The target is a Tat pathway signal sequence domain protein from Phyllobacteriaceae, or possibly one domain of it.

Target sequence: MDMAKRNGPHLASALALMLAFVFQPAAAEETATSQGLSLELNRLEQNGAACRATLVAKNGFENNLDETAFELVMFDKAGLISLMTVFDFGALPAGKTRVQRFDLPQTSCPDLTRILINGVSRCAGTGIDVSRCEMNLSTNNRAGIVFGR

The site lies mostly on the target's strands, where hydrophobic Leu83, Val86 and Phe102 mix with acidic Asp66, Glu67 and Asp88 and basic Arg101 and Arg122. The binder is an 82-residue helical minibinder.

Starting sequence: NISLEELMQQVVQMFSSLPLDDLSDEEYLEMKKKLKKFVKEEYDKGNTNIKKIMIKFMKEKYPDYFTPEMLKQLDLWYPGEN

Co-folded model of the target and the binder:
Amino acid sequence: MDMAKRNGPHLASALALMLAFVFQPAAAEETATSQGLSLELNRLEQNGAACRATLVAKNGFENNLDETAFELVMFDKAGLISLMTVFDFGALPAGKTRVQRFDLPQTSCPDLTRILINGVSRCAGTGIDVSRCEMNLSTNNRAGIVFGR
Amino acid sequence: NISLEELMQQVVQMFSSLPLDDLSDEEYLEMKKKLKKFVKEEYDKGNTNIKKIMIKFMKEKYPDYFTPEMLKQLDLWYPGEN
């Protein structure tokens, strides 16, 4: 609804400028939409005496990673550390998403209250290192416990 | 009844927790590749004991890394599986 106080040639000039900019959407420029590692806790499910954690890692860097691994710390209901271990995703080519399942031995999933990402333990590739991987790590959580840094 | 894929992931997870920080990334990748081959061979023979597989692998392929410290780490992961 146009405002009666602004009826003038400004609307025509603004429309011409708007049409020129609307014709060049930023979506036409190929820019990396993800420029780092992402790590998602997707699911926890009991597998016998182990709690199975399903994790999803994506390499959003332009660099191939020959080794990718995260140090994770698991907390129990009392807030005590129950396990500290490394989740090894192996090689992640540029743009690769990998799903892996890690069985936490002698762990009941209901007793697991938090998984801390303590750091990136390996991140090896040409032109990339652990520091760059840690600085560009994003996280996601679908499992209903606390997950992240 | 653990599958090969599950055994492989658990053995590699145990391997990654070991005190191997002195390895270069290339040495680590090579050792892990040899471990995966070894795990498949043991699985085909019917061996699915994660701790025994890792001990056997280190003794046979990398005896310089088979130390009391290594054994302590394996015992923390899988106590009582000898």
């Amino acid at each position: 609804m146009d405002m009666a106080k602004r009826n003038g040639p400004h609307l025509a000039s603004a429309l011409a400028l708007m049409l020129a900019f609307v014709f060049q959407p930023a979506a036409a420029e190929e820019t990396a939409t993800s420029q780092g590692l992402s790590l998602e806790l997707n699911r926890l499910e009991q597998n016998g005496a182990a709690c199975r954690a399903t994790l999803v890692a994506k390499n959003g860097f332009e660099n191939n990673l020959d080794e990718t691994a995260f140090e994770l710390v698991m907390f129990d209901k009392a807030g005590l550390i129950s396990l500290m271990t490394v989740f090894d995703f192996g090689a992640l080519p540029a743009g690769k998403t990998r799903v892996q399942r890690f069985d936490l031995p002698q762990t009941s999933c209901p007793d697991l209250t938090r998984i801390l990402i303590n750091g990136v333990s390996r991140c090896a590739g040409t032109g990339i290192d652990v520091s760059r991987c840690e600085m560009n790590l994003s996280t996601n959580n679908r499992a209903g416990i606390v997950f992240g840094r | 009844n653990i599958s090969l894929e599950e055994l492989m992931q658990q053995v590699v997870q145990m391997f990654s927790s070991l005190p191997l920080d002195d390895l270069s990334d290339e040495e680590y990748l090579e050792m892990k590749k040899k471990l995966k081959k070894f795990v498949k061979e043991e699985y085909d023979k019917g061996n699915t004991n994660i701790k025994k597989i890792m001990i056997k692998f280190m003794k046979e392929k990398y005896p310089d890394y088979f130390t009391p410290e290594m054994l302590k780490q394996l015992d923390l992961w899988y106590p009582g599986e000898n």

None of these binders has been made or tested, so all structures and outcomes are predictions. Below, residues belong to the binder unless called the target's.

What happens with Tyr28 to Ser and Pro79 to Asp? Tyr28, in helix 2, rests against target Glu67 and Arg122 and hydrogen-bonds to target Asp88, while loop residue Pro79 grazes target Gln106. The variant is predicted to bind far worse than the start and cannot be placed reliably. Serine is probably too short to replace the ring, though either edit could be responsible.

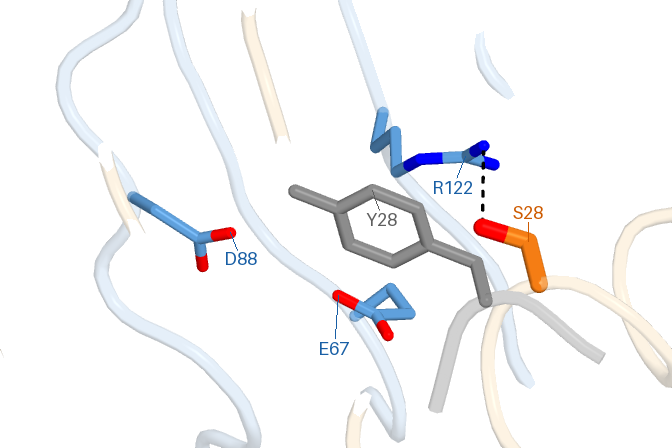
Tyr28 to Ser, with the old side chain gray, the new one orange, and target Glu67, Asp88 and Arg122 blue. Dashes in these pictures mark polar contacts in a single prediction; only those that persist from model to model count as bonds in the text.

What about Leu29 to Tyr with Lys32 to Tyr, both in helix 2? Leu29 touches target Glu67, and Lys32 forms salt bridges with target Glu67 and Asp88. The pair is computed to be strongly unfavorable. No dependable binding arrangement emerges, plausibly because bulky, neutral rings cannot replace the charge pairing.

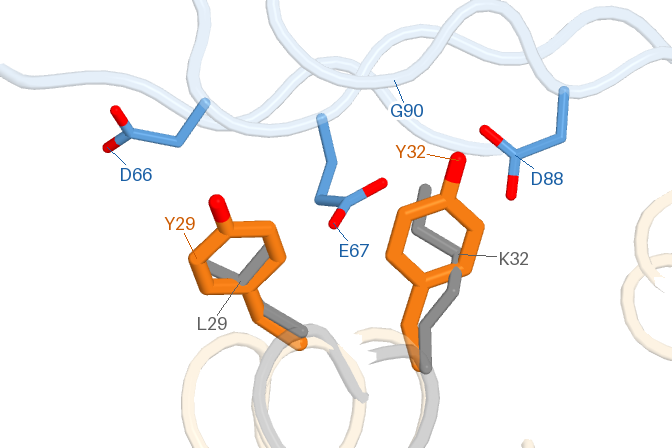
Leu29 to Tyr and Lys32 to Tyr, overlaid on the earlier pose, near target Asp66, Glu67 and Asp88.

How does helix 1 take Gln13 to Arg and Ser16 to Arg? Gln13 lies against target Phe87 and Phe102, and Ser16 hydrogen-bonds to the backbone of target Val86. This variant is predicted to bind much worse. Its placement is uncertain, but long, charged side chains may crowd the strands.

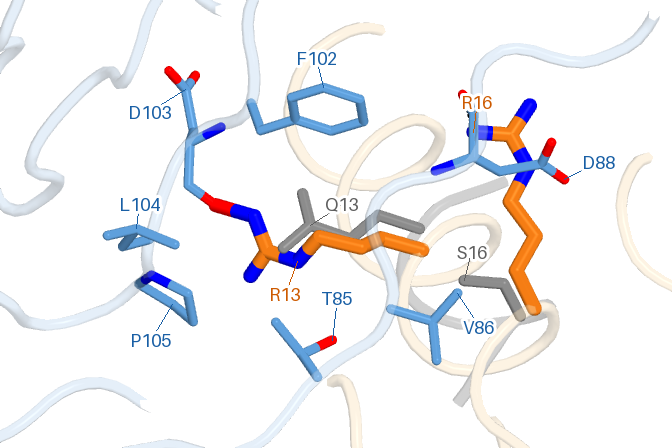
Gln13 to Arg and Ser16 to Arg near target Val86, Asp88 and Phe102.

What if Leu29 to Glu accompanies Pro79 to Leu, replacing the residues beside target Glu67 and Gln106? The effect is predicted to be highly deleterious, with no trustworthy pose. Glutamate may be repelled by the target's acidic patch, although that edit is not isolated.

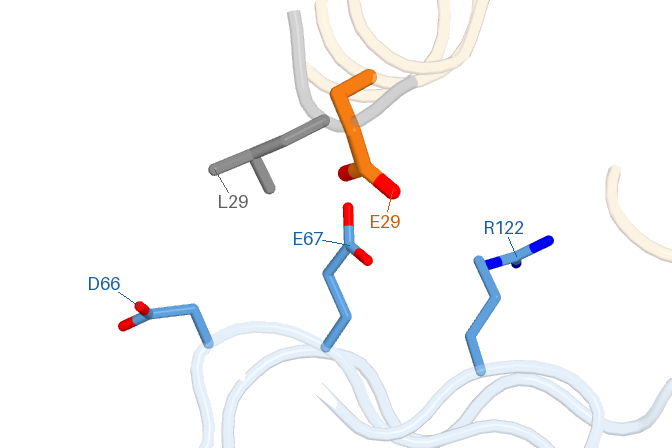
Leu29 to Glu near target Asp66, Glu67 and Arg122.

Does Lys32 to Arg matter, at the salt bridges to target Glu67 and Asp88? It is predicted to bind worse, and the complex becomes uncertain. Since the charge is unchanged, lysine's size and shape probably count too.

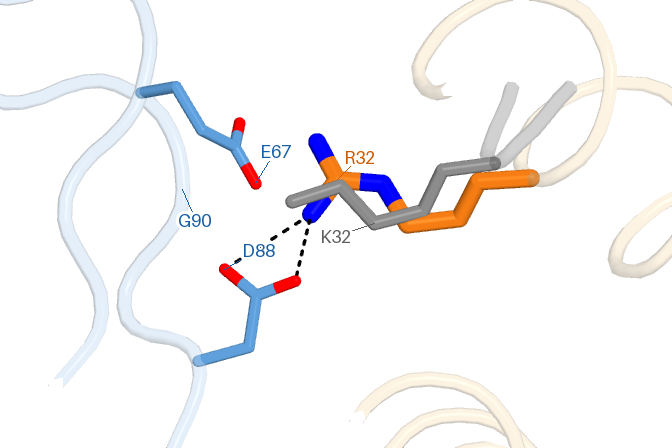
Lys32 to Arg near target Glu67, Asp88 and Gly90.

What comes of Gln10 to Ser with Trp77 to Phe? Gln10, in helix 1, hydrogen-bonds to target Asp103, and Trp77, in helix 4, covers target Leu83, Thr85 and Pro105. The pair is predicted to be roughly neutral and is not kept. Ser10 has no steady partner, Phe77 touches only target Thr85, and Tyr28 loses its hydrogen bond. New hydrogen bonds from Gln9 and Gln13 may compensate.

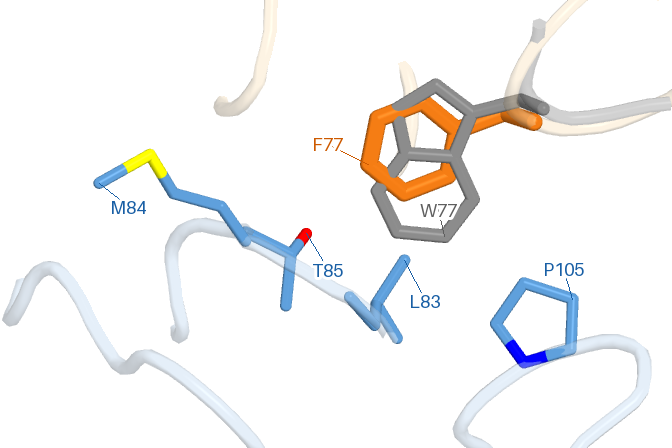
Trp77 to Phe near target Leu83, Thr85 and Pro105.

And if Trp77 to Phe comes with Met54 to Ile, a helix 3 position without steady target contact? This is predicted to bind better and becomes the best design so far. Phe77 keeps tryptophan's partners, Gln9 bonds to the backbone of target Arg101, and Ser17 to target Thr85. The smaller ring seems sufficient for this largely nonpolar patch. Ile54, still off the interface, might adjust the fold, but neither edit earns sole credit.

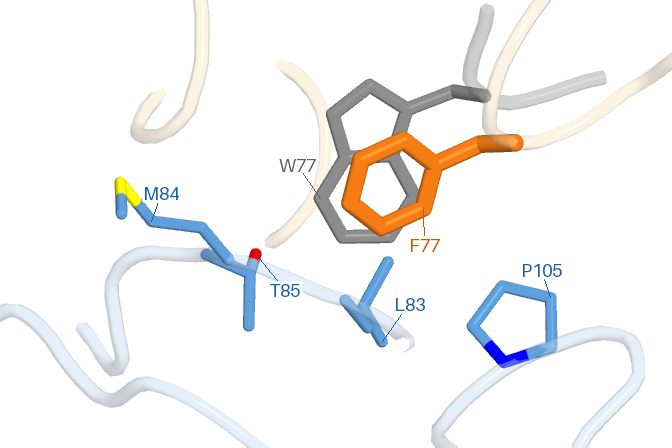
Trp77 to Phe beside target Leu83, Met84, Thr85 and Pro105.

What does Leu29 to Ile do, moving a branch in the side chain that meets target Glu67? It is computed to be strongly favorable and is carried forward. Ile29 reaches target Asp66 as well, and the Leu23 backbone gains a hydrogen bond to target Arg122, though Ser17 loses its bond to target Thr85. Branching nearer the backbone probably fits this surface more closely.

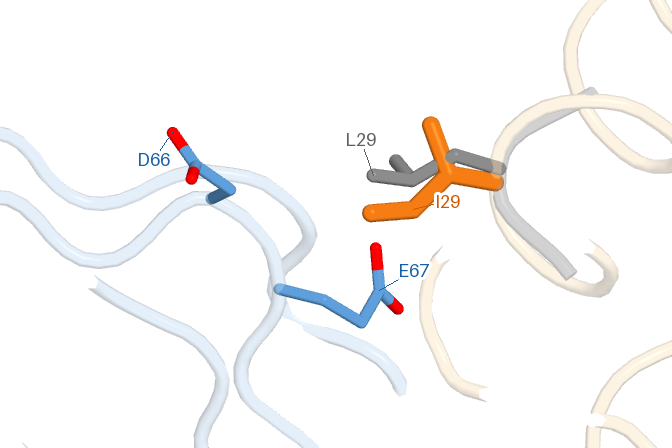
Leu29 to Ile near target Asp66 and Glu67.

How do Asn1 to Ser and Ser16 to Ala fare? Asn1 has no steady partner, while Ser16 touches target Val86 and Asp88 and bonds to the former's backbone. The variant is predicted to bind far better and becomes the best design so far. Ser1 stays free, Ala16 rests on target Val86, and Gln9 and Gln10 gain contacts along target Arg101 to Asp103. Alanine, small and helix-favoring, may seat helix 1 better, though its effect is not isolated.

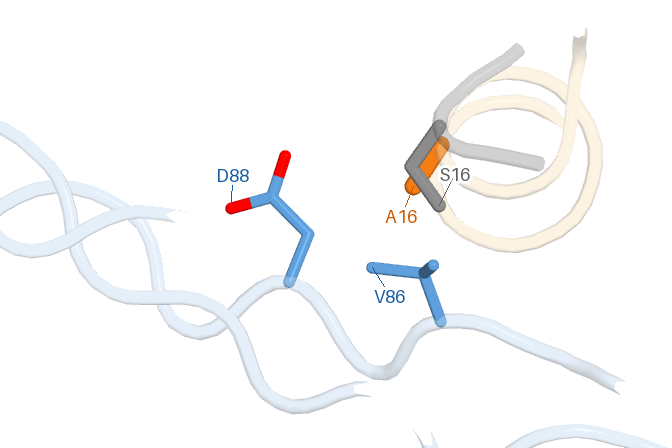
Ser16 to Ala near target Val86 and Asp88.

What follows from Ala16 to Ser, on target Val86, plus Ile29 to Lys, on target Asp66 and Glu67? The combination is predicted to be very deleterious. Ser16 hydrogen-bonds to target Asp88, but Lys29 touches only target Glu67, without a salt bridge, and the Leu20 backbone loses its bond to target Arg122. Close fit seems to matter more here than added polarity.

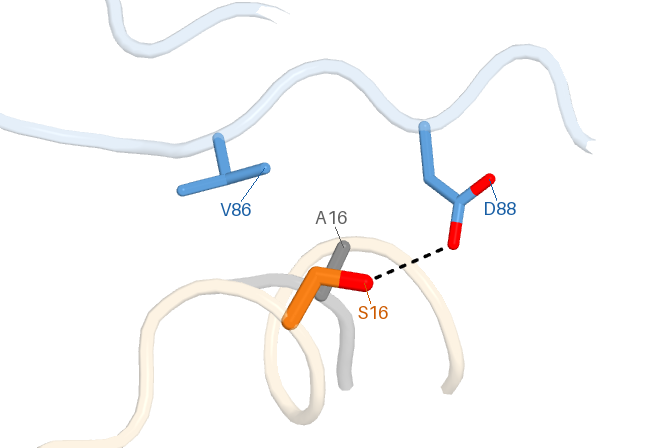
Ala16 to Ser near target Val86 and Asp88.

What of Ala16 to Gly with Leu20 to Lys? Alanine's methyl meets target Val86, and the loop backbone at Leu20 bonds to target Arg122. The variant is predicted to bind far worse. Gly16 only brushes the valine and Lys20 has no lasting contact. Glycine may loosen the helix, and the target's arginine may repel lysine.

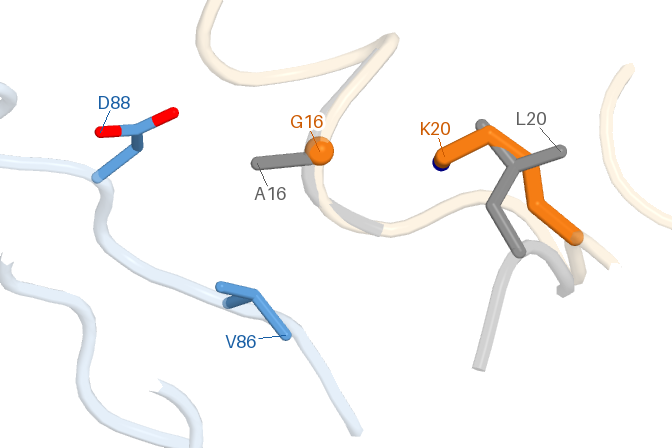
Ala16 to Gly and Leu20 to Lys, with target Val86 and Asp88.

Where do Gln9 to Arg and Tyr28 to Asn lead? Gln9 bonds to target Gln100 and leans on target Arg101, while Tyr28 spans target Glu67, Asp88 and Arg122. The result is computed to be very unfavorable. Arg9 puts positive charge beside target Arg101, and Asn28 bonds to target Glu67 but misses target Asp88. Repulsion and the lost ring probably both contribute.

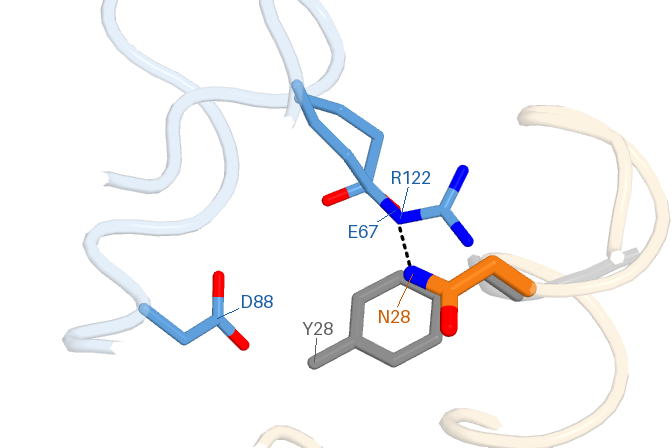
Tyr28 to Asn near target Glu67, Asp88 and Arg122.

How about Gln10 to Met and Leu18 to Met? Gln10 now touches target Phe102 and bonds to the backbone of target Asp103, while loop residue Leu18 has no steady partner. This is predicted to bind much worse. Neither methionine engages the target, suggesting that glutamine's amide helps anchor helix 1 in this design.

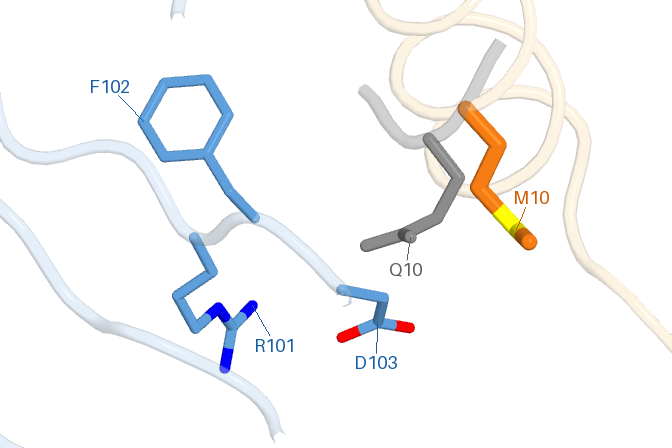
Gln10 to Met near target Arg101, Phe102 and Asp103.

What if that position takes Gln10 to Lys, alongside Ser17 to Leu? Ser17, in helix 1, currently hydrogen-bonds to target Thr85 and the backbone of target Val86. The pair is predicted to be strongly deleterious. Lys10 finds no steady partner and Leu17 merely rests on target Thr85, so lost hydrogen bonds are a likely cause.

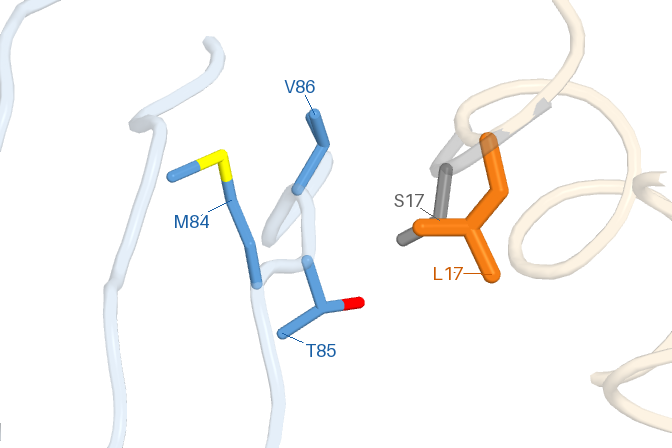
Ser17 to Leu near target Met84, Thr85 and Val86.

What do Leu20 to Asp and Tyr78 to Phe bring? The Leu20 backbone holds target Arg122, and loop residue Tyr78 lies on target Pro105. They are computed to be highly unfavorable. Asp20 gains a salt bridge to that arginine, but Phe78 leaves the proline and Gln9 and Gln10 lose contacts, which apparently outweighs the gain.

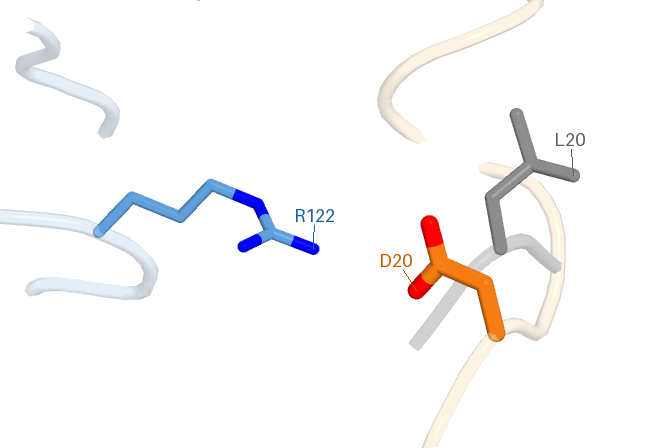
Leu20 to Asp near target Arg122.

How does the design respond to Met14 to Glu and Ser24 to Asn? Met14, in helix 1, presses on target Phe102, and loop residue Ser24 skims target Arg122. It is predicted to bind far worse. Asn24 behaves much like serine, whereas Glu14 loses the phenylalanine, probably because a carboxylate suits a nonpolar ring poorly.

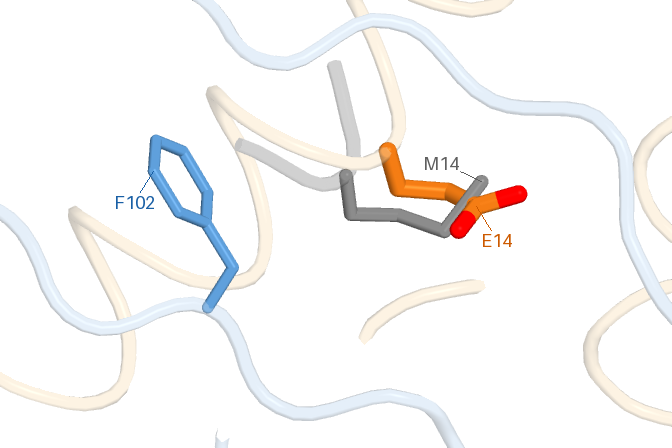
Met14 to Glu near target Phe102.

Do the conservative edits Gln13 to Asn and Met14 to Leu make a difference? Both old residues touch target Phe102, and Gln13 bonds to the backbone of target Asp88. The pair is predicted to be very deleterious. Asn13 keeps those interactions, but Leu14 disengages and Ser17 loses its hydrogen bonds. Side-chain reach may matter here.

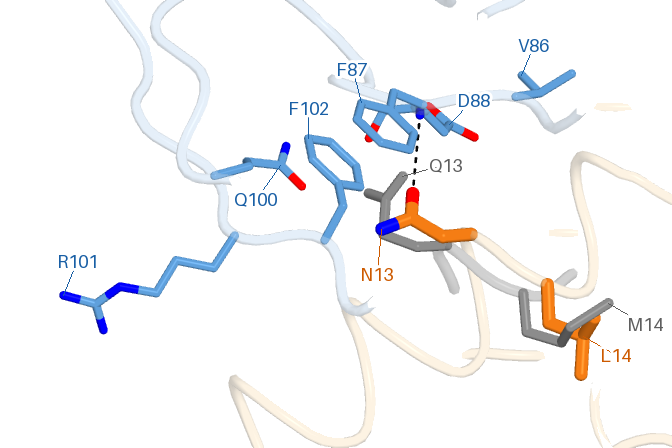
Gln13 to Asn and Met14 to Leu near target Val86, Asp88 and Phe102.

What happens with Tyr78 to Met and Pro79 to Ser, where the loop rests on target Pro105 and Gln106? The variant is predicted to bind much worse. Both contacts vanish, the binder shifts, and Glu6 loses its salt bridge to target Arg52. The tyrosine and rigid proline may together hold the loop in position.

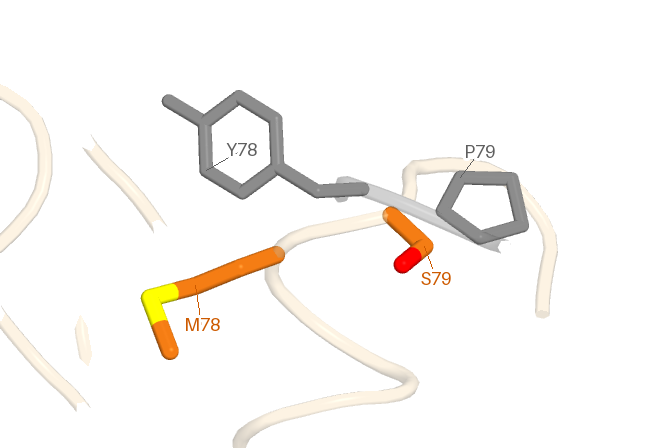
Tyr78 to Met and Pro79 to Ser, with the old binder overlaid on the new pose and no target residue near enough to draw.

How do Gln10 to Phe and Met14 to Phe fare, given that both old residues touch target Phe102? They are computed to be strongly unfavorable. Phe10 touches only target Asp103 and Phe14 has no steady contact. Rigid rings may not fit where flexible chains do.

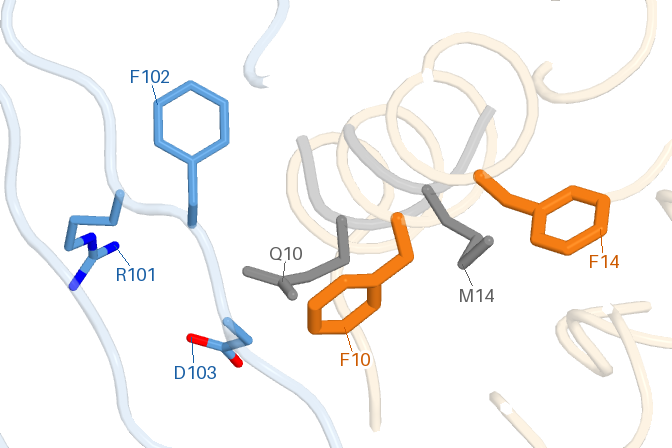
Gln10 to Phe and Met14 to Phe near target Arg101, Phe102 and Asp103.

The best design overall carries Asn1 to Ser, Ser16 to Ala, Leu29 to Ile, Met54 to Ile and Trp77 to Phe. It is predicted to bind far better than the start, with a confidently modelled interface.

Final sequence: SISLEELMQQVVQMFASLPLDDLSDEEYIEMKKKLKKFVKEEYDKGNTNIKKIIIKFMKEKYPDYFTPEMLKQLDLFYPGEN

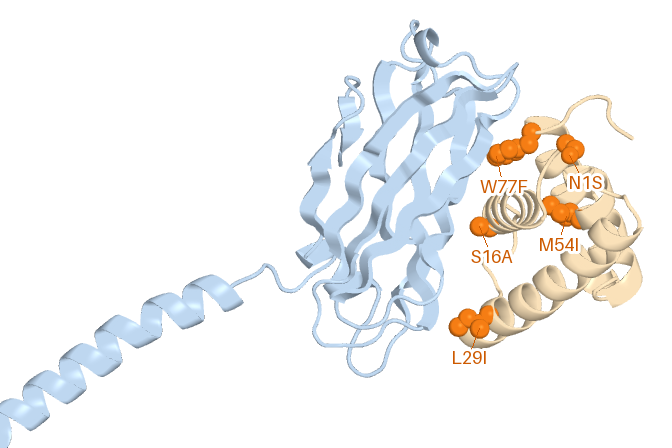
The final complex, with the target pale blue, the binder pale orange, and side chains that differ from the start as orange spheres.

What, then, does this target want? Along helix 1, the predictions favor neutral hydrogen-bonding residues at Gln9, Gln10, Gln13 and Ser17, flexible Met14 on target Phe102, and small Ala16 on target Val86. In helix 2 they favor aromatic Tyr28, branched Ile29 and positive Lys32 against the target's acidic patch, while Glu6 and Asp25, never edited, pair with target Arg52 and Arg122. Near the binder's end, they favor the rings of Phe77, Tyr78 and Pro79 around target Pro105 and Gln106.

The predictions disfavor added charge or bulk on the contact face of helix 1, charged or aromatic residues at position 29, small replacements for Tyr28, and even arginine for Lys32. Only Leu29 to Ile and Lys32 to Arg are tried alone, so the other preferences are inferred from paired edits.